# Binding a strand edge on a thioesterase domain-containing protein

This site on a thioesterase domain-containing protein posed two chemical demands: an exposed β-strand edge needed backbone hydrogen-bond partners, while the tyrosines and aliphatic side chains beside it needed nonpolar cover.

Target sequence: MAEPHAGVWLDDKTHQLSVRVYYEDTDFTGVVYYANYLKFLERGRTDALRCAGVSHAEILKLDPPLGFAVRKINLDYLKPARIDDALTIETRFVAAKGARLVIRQRVICAAEVLVTADVEAACIDIEGRPRRLPKTMLDQVQRYVTD

Starting minibinder, 66 residues: GLRFSHEVERKDGNLIIRVYLEDDNGEKGSLVLNFTPEMLEALGGKTTLEQMVERAKKFLKALLLS

The predicted pose of the binder on its target:
């Protein structure tokens, strides 16, 4: 049975996740609060990894337990999203090597790019030290990496 | 503790906020927020630059130390 609200990897190695803007995402002006785009983008990255075979819950059960932390993120806020907008969160893996994952993301509404993000993430242990993903998981992520 | 620094630049009508973090272990992070004039106008006058910088520092902390 398909998982509800799961995104999808397209043939061109783009992952897409649908997000609808609700009142809780907006501020005084009826515009999505700029910080909430970080939450949408994080959902996109998490879903992309899970669909590729690397779930945060599963890697937390490894010995040692592993997680991902964002080390660098550059955001371009081009145009605002508003209440009731239907957003597509696009995620592309640019590089995956060792403990490091480089990601490009876009927030799109009605074929218009609203926000772009360049993200560098690291696979880390509970003490925050960089750790390699198991080879099988790294190979799974690598299938989606574009040049 | 945690050491923050930031830079603010205004370029071609855009506002660019860069925030950097280093912890006691030498682990580093950065967050760059680049706002177009259209996005700034949508925010209105309800958020000051100081508030935006402080919020960005909190986000960077959460992203790196989660």
């Amino acid at each position: 049975m398909a998982e509800p609200h799961a995104g999808v990897w397209l043939d061109d190695k783009t992952h897409q996740l649908s997000v609808r803007v609700y009142y809780e995402d907006t501020d005084f002006t009826g515009v999505v609060y700029y910080a909430n785009y970080l939450k949408f983008l994080e959902r996109g990255r998490t879903d992309a990894l899970r669909c590729a075979g690397v779930s945060h819950a599963e890697i937390l059960k490894l010995d040692p337990p592993l997680g991902f932390a964002v080390r660098k993120i550059n955001l371009d806020y081009l145009k605002p999203a508003r209440i009731d907008d239907a957003l597509t969160i696009e995620t592309r893996f640019v590089a995956a090597k060792g403990a490091r994952l480089v990601i490009r993301q876009r927030v799109i509404c009605a074929a218009e790019v609203l926000v772009t993000a360049d993200v560098e993430a690291a696979c880390i242990d509970i003490e925050g030290r960089p750790r390699r993903l198991p080879k099988t998981m790294l190979d799974q992520v690598q299938r989606y990496v574009t040049d | 503790g945690l050491r923050f620094s930031h830079e603010v630049e205004r370029k071609d009508g855009n506002l660019i906020i860069r925030v950097y973090l280093e912890d006691d272990n030498g682990e580093k992070g950065s967050l760059v927020l680049n706002f177009t004039p259209e996005m700034l106008e949508a925010l209105g006058g309800k958020t000051t630059l100081e508030q935006m910088v402080e919020r960005a520092k909190k986000f960077l902390k959460a992203l790196l130390l989660s």

The binder's third strand paired with target residues Arg71 to Tyr77, and its two helices lay over the neighbouring surface. Each step altered the current lead, meaning the best design up to that point. All structures and all shifts in binding were computed, and none was checked by experiment.

## Step 1: p.Met39Arg and p.Met52Ile

Together, p.Met39Arg and p.Met52Ile reduced predicted binding. In the binder's first helix, Met39 had rested against target Tyr37, Tyr77 and Pro80. Arginine hydrogen-bonded to the backbone of target Val32 but left Tyr37, while binder position 52 only grazed target Tyr34 either way. A charge may have suited this aromatic patch poorly, though neither change was tested alone.

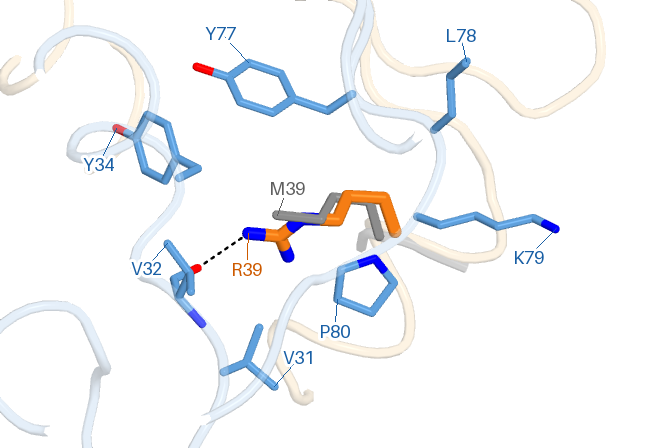
The p.Met39Arg change near target Val32, Tyr77 and Pro80, with the old side chain gray, the new one orange and target residues blue. In every panel, a dashed line is a polar contact in that particular model; the text follows the consensus of the predictions, so the two can differ.

## Step 2: p.Phe35Leu

The change p.Phe35Leu was predicted to be damaging. At the end of the binder's pairing strand, phenylalanine had spanned target Tyr34 and Tyr77, whereas leucine reached only Tyr77. The smaller side chain probably could not bridge the two rings.

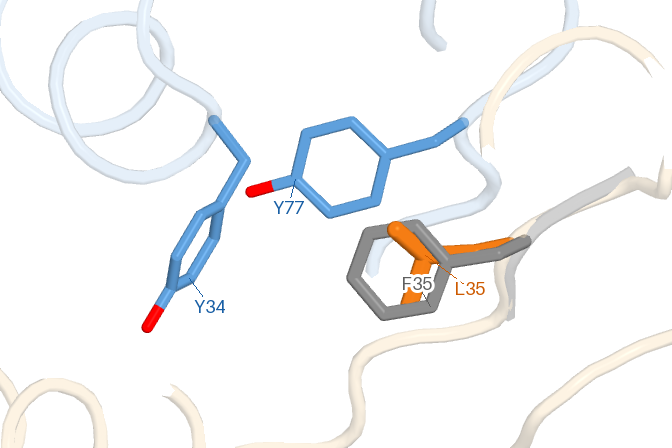
Binder p.Phe35Leu beside target Tyr34 and Tyr77.

## Step 3: p.Leu33Phe

Predicted binding was essentially unchanged by p.Leu33Phe. From the middle of the pairing strand, leucine already met target Tyr34, Leu75 and Tyr77. The ring added target Leu38 without evident benefit, and the current lead kept leucine.

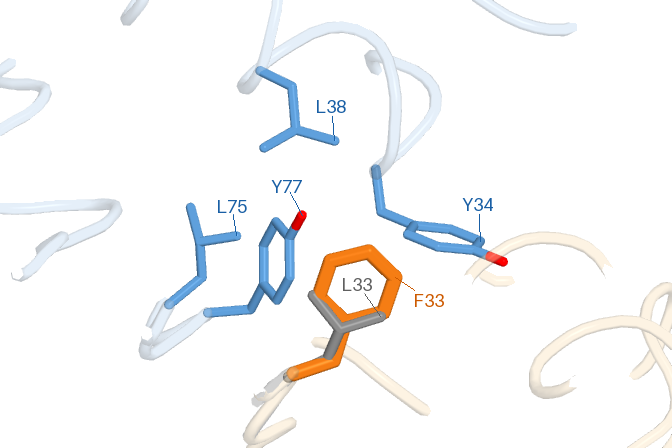
Binder p.Leu33Phe among target Tyr34, Leu38, Leu75 and Tyr77.

## Step 4: p.Gly29Ile and p.Leu31Tyr

The strand changes p.Gly29Ile and p.Leu31Tyr were jointly expected to hurt. Binder Ile29 leaned on target Arg71, and Tyr31 extended beyond target Ile73 to Leu38 and Leu75. However, binder Leu33 lost target Leu75 and binder Leu64 lost Arg71, suggesting that the added bulk displaced existing packing.

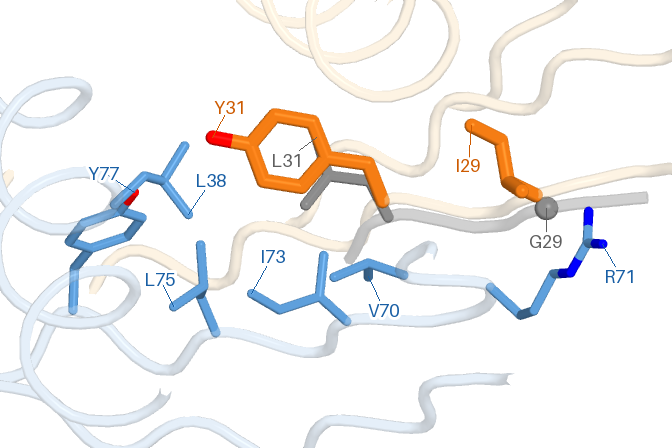
Binder p.Leu31Tyr and p.Gly29Ile with target Leu38, Arg71, Ile73 and Leu75.

## Step 5: p.Leu63Gln and p.Leu64Phe

With p.Leu63Gln and p.Leu64Phe, predicted binding improved, and both entered the current lead. Near the end of the binder's second helix, Gln63 retained leucine's contacts with target Val70 and added a hydrogen bond to target Arg45. Phe64 lay against target Arg71, as leucine had, and gained a backbone hydrogen bond to it. This step alone could not apportion the benefit.

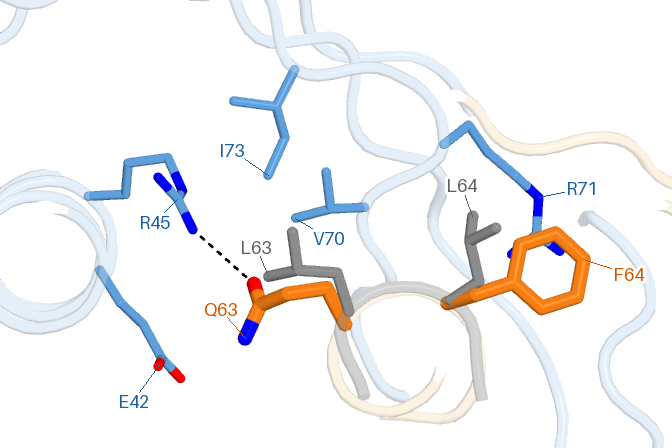
Binder p.Leu63Gln and p.Leu64Phe near target Arg45, Val70 and Arg71.

## Step 6: p.Met39Phe

The change p.Met39Phe was predicted to boost binding and was carried forward. Methionine had touched target Tyr37, Tyr77, Lys79 and Pro80; phenylalanine kept these and added Tyr34 and Leu78. A broad, rigid ring apparently filled this tyrosine-lined patch better, outweighing the loss of contacts from binder Glu38 to target Pro80 and binder Lys46 to target Phe28.

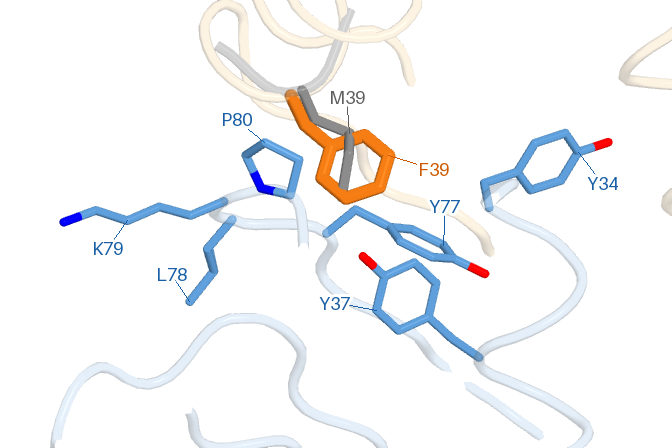
Binder p.Met39Phe among target Tyr34, Tyr37 and Tyr77 to Pro80.

## Step 7: p.Phe64Leu

The reversion p.Phe64Leu was predicted to diminish binding, so Phe64 stayed. Leucine still touched target Arg71 but lacked the backbone hydrogen bond. Bonds from binder Gln63 to target Arg45 and binder Ser66 to the backbone of target Phe68 also vanished. The ring may therefore have helped position the whole helix end.

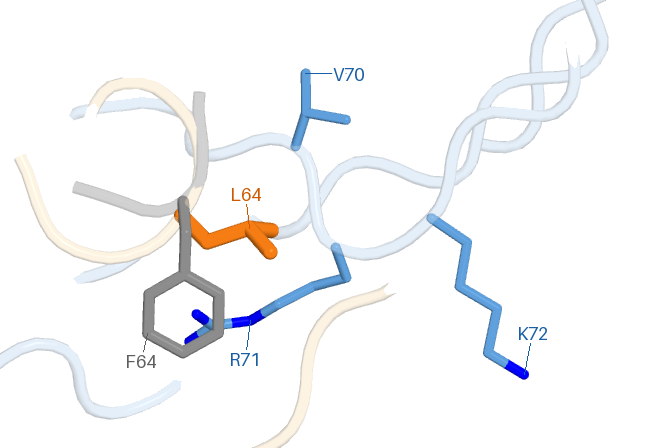
Binder p.Phe64Leu beside target Val70, Arg71 and Lys72.

## Step 8: p.Ala42Ser

In the first helix, p.Ala42Ser was predicted to be tolerated. Both side chains sat against target Pro80, and the hydroxyl found no hydrogen-bond partner on the target. Alanine was retained.

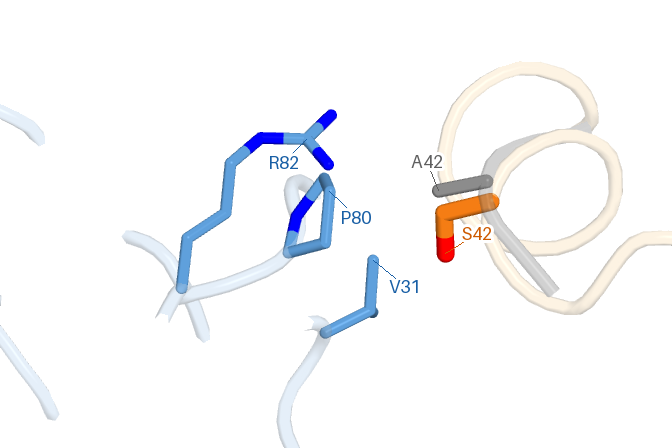
Binder p.Ala42Ser near target Val31, Pro80 and Arg82.

## Step 9: p.Leu31Phe

Introducing p.Leu31Phe left predicted binding about the same, and it was not kept. Leucine had met only target Ile73, while the ring also reached Leu38 and Leu75. Binder Leu33 lost target Tyr34, however, which may have offset the gain.

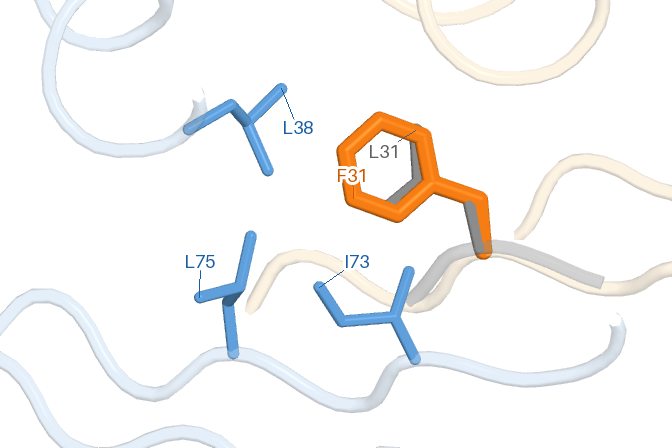
Binder p.Leu31Phe facing target Leu38, Ile73 and Leu75.

## Step 10: p.Ala56Ile

The second-helix change p.Ala56Ile was expected neither to help nor to hurt. Isoleucine pressed against target Tyr34, which alanine had merely brushed, but binder Met52 lost its backbone hydrogen bond to that tyrosine. The trade seemed even, and the current lead stood.

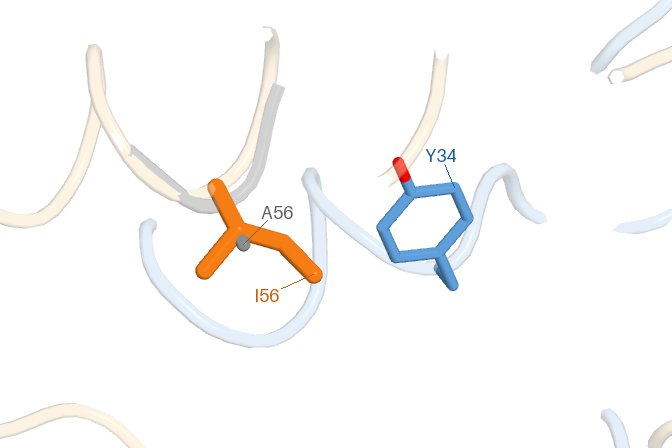
Binder p.Ala56Ile next to target Tyr34.

## Step 11: p.Val32Thr and p.Ala42Ser

Combining p.Val32Thr with p.Ala42Ser was predicted to be tolerated, but neither was adopted. Threonine, shaped much like valine, preserved backbone pairing with target Ile73 and Leu75 and added a hydrogen bond to Asn74. Serine again touched target Pro80. The new bond may have gained little in competition with water, and binder Ser66 lost its bond to target Phe68.

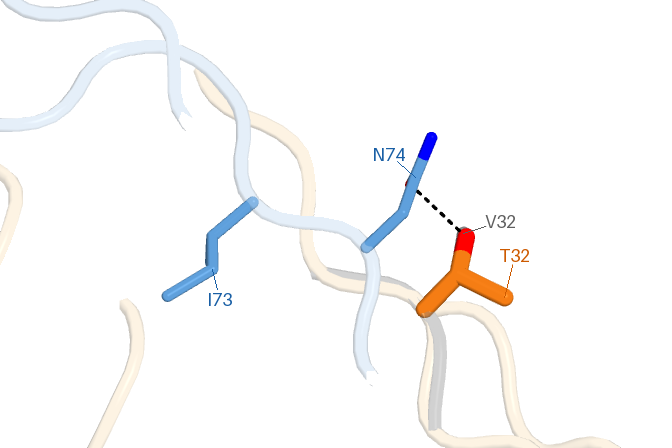
Binder p.Val32Thr alongside target Ile73 and Asn74.

## Step 12: p.Ser30Ala

After p.Ser30Ala, predicted binding was effectively unchanged, and serine stayed. This strand position bonded to target Arg71 and Ile73 through its backbone in both versions, which probably made the hydroxyl dispensable.

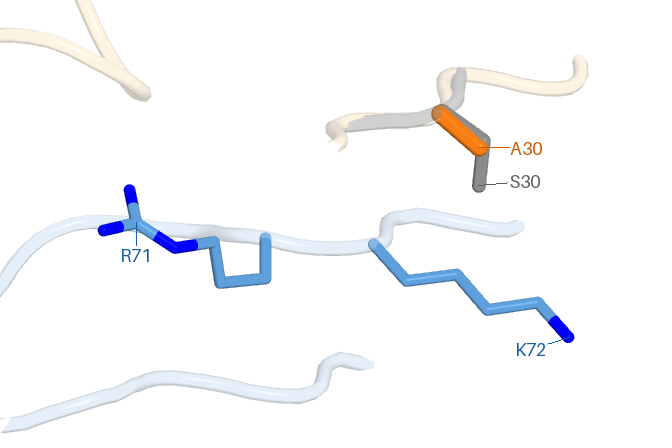
Binder p.Ser30Ala opposite target Arg71 and Lys72.

## Step 13: p.Asn34Met

The change p.Asn34Met was predicted to be neutral and was set aside. Methionine gave up asparagine's hydrogen bond to target Asp76 but still lay against it, and backbone pairing with target Leu75 and Tyr77 persisted. The side-chain bond seemingly contributed little.

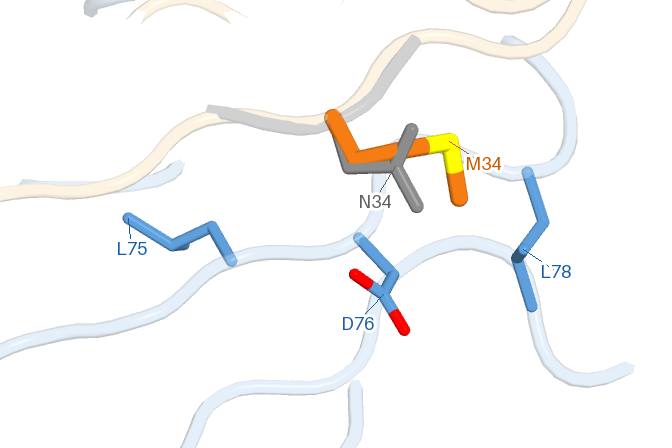
Binder p.Asn34Met with target Leu75, Asp76 and Leu78.

## Step 14: p.Gln63Val

Predicted binding held roughly steady with p.Gln63Val, so the current lead kept glutamine. Valine maintained the packing and backbone bond with target Val70 but could not hydrogen-bond to target Arg45, implying that this polar link was optional.

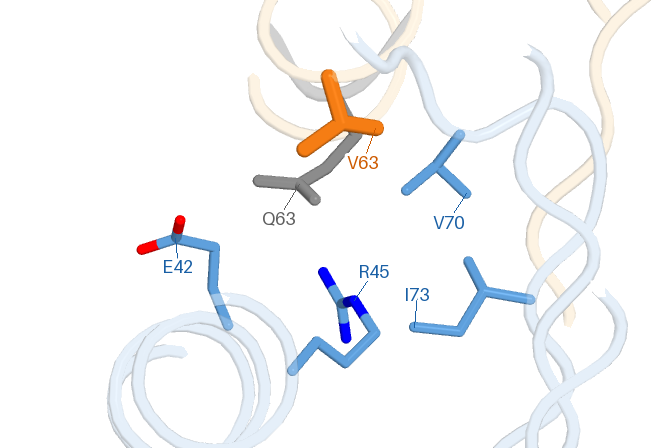
Binder p.Gln63Val near target Glu42, Arg45, Val70 and Ile73.

## Step 15: p.Glu27Asn and p.Gln63Leu

The pair p.Glu27Asn and p.Gln63Leu was predicted to be tolerated and was not carried forward. Binder Asn27 lacked glutamate's salt bridge to target Arg71, and Leu63 kept target Val70 while losing Arg45. Taken with step 7, this pointed to binder Phe64 as the likelier source of the gain in step 5.

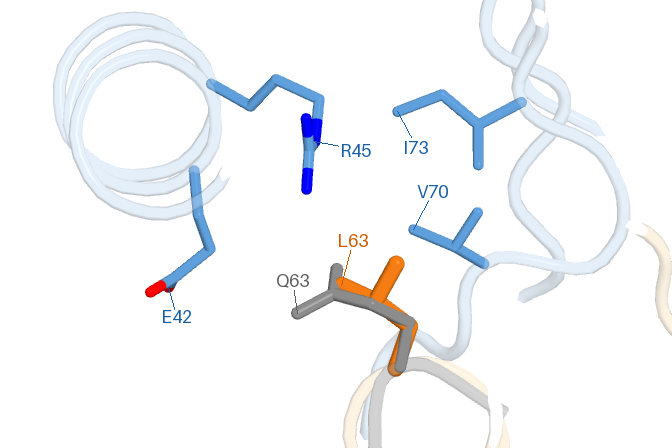
Binder p.Gln63Leu beside target Glu42, Arg45, Val70 and Ile73.

## Step 16: p.Leu31Ile

The change p.Leu31Ile was predicted to be advantageous and joined the current lead. Isoleucine added target Leu38 and Leu75 to leucine's contact with Ile73. Elsewhere, binder Thr47, Ala56 and Phe59 gained contacts with target Tyr33, Tyr34 and Val70, respectively, while binder Leu33 and Gln63 shed some. Phenylalanine had reached the same residues from position 31 without benefit, so those contacts alone did not explain the result. Isoleucine's compact, strand-favoring β-branched shape may have mattered.

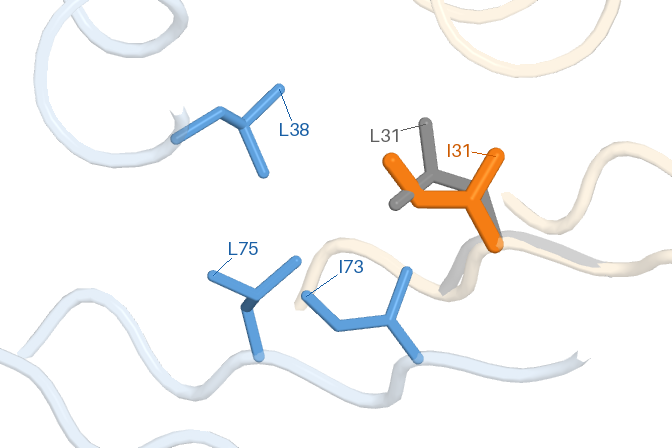
Binder p.Leu31Ile facing target Leu38, Ile73 and Leu75.

## Step 17: p.Val32Tyr and p.Phe35Tyr

Predicted binding was reduced by p.Val32Tyr with p.Phe35Tyr. Both tyrosines kept their predecessors' contacts, position 32 with target Ile73 to Leu75 and position 35 with target Tyr34 and Tyr77. Yet binder Glu27 lost its salt bridge, and binder Ile31 and Leu33 parted from target Leu38 and Tyr34, respectively. Despite some new packing elsewhere, the strand may have shifted unfavorably; neither change could be singled out.

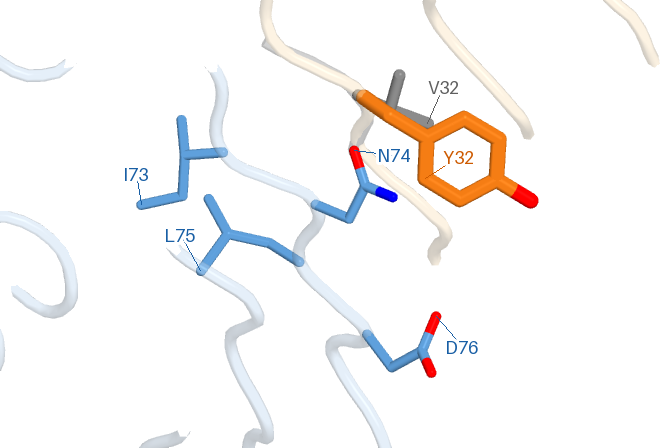
Binder p.Val32Tyr along target Ile73, Asn74, Leu75 and Asp76.

## The best design

The design from step 16 ranked highest, with predicted binding greatly improved over the start and a confidently modelled interface. It carried p.Leu31Ile, p.Met39Phe, p.Leu63Gln and p.Leu64Phe.

Final sequence: GLRFSHEVERKDGNLIIRVYLEDDNGEKGSIVLNFTPEFLEALGGKTTLEQMVERAKKFLKAQFLS

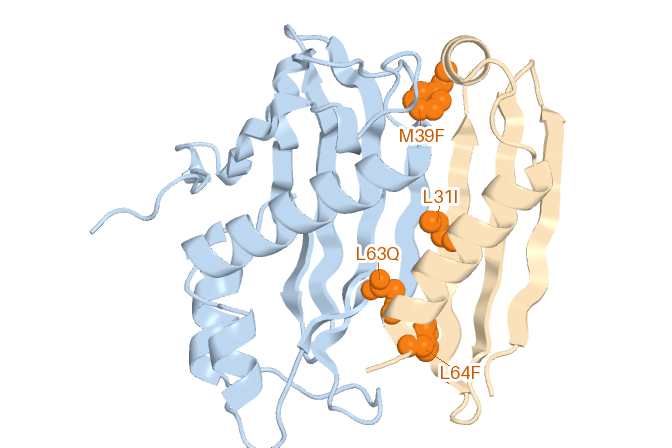
The final complex, with the target pale blue, the binder pale orange and side chains differing from the start as orange spheres.

## What the target wanted

The predictions favored a binder strand whose positions 30, 32 and 34, followed by Thr36, paired through the backbone with target Arg71 to Tyr77. The intervening side chains did best as fitted hydrophobes: isoleucine at 31 against target Leu38, Ile73 and Leu75, leucine or phenylalanine at 33, and phenylalanine at 35 across target Tyr34 and Tyr77. On the binder's helices, phenylalanine was preferred at 39, among the target's tyrosines, and at 64, against target Arg71.

Binder positions 27, 30, 32, 34, 42, 56 and 63 accepted modest changes, and side-chain hydrogen bonds there appeared to matter little. The predictions argued against shrinking Phe35 to leucine and against three combinations: Arg39 with Ile52, Ile29 with Tyr31, and Tyr32 with Tyr35.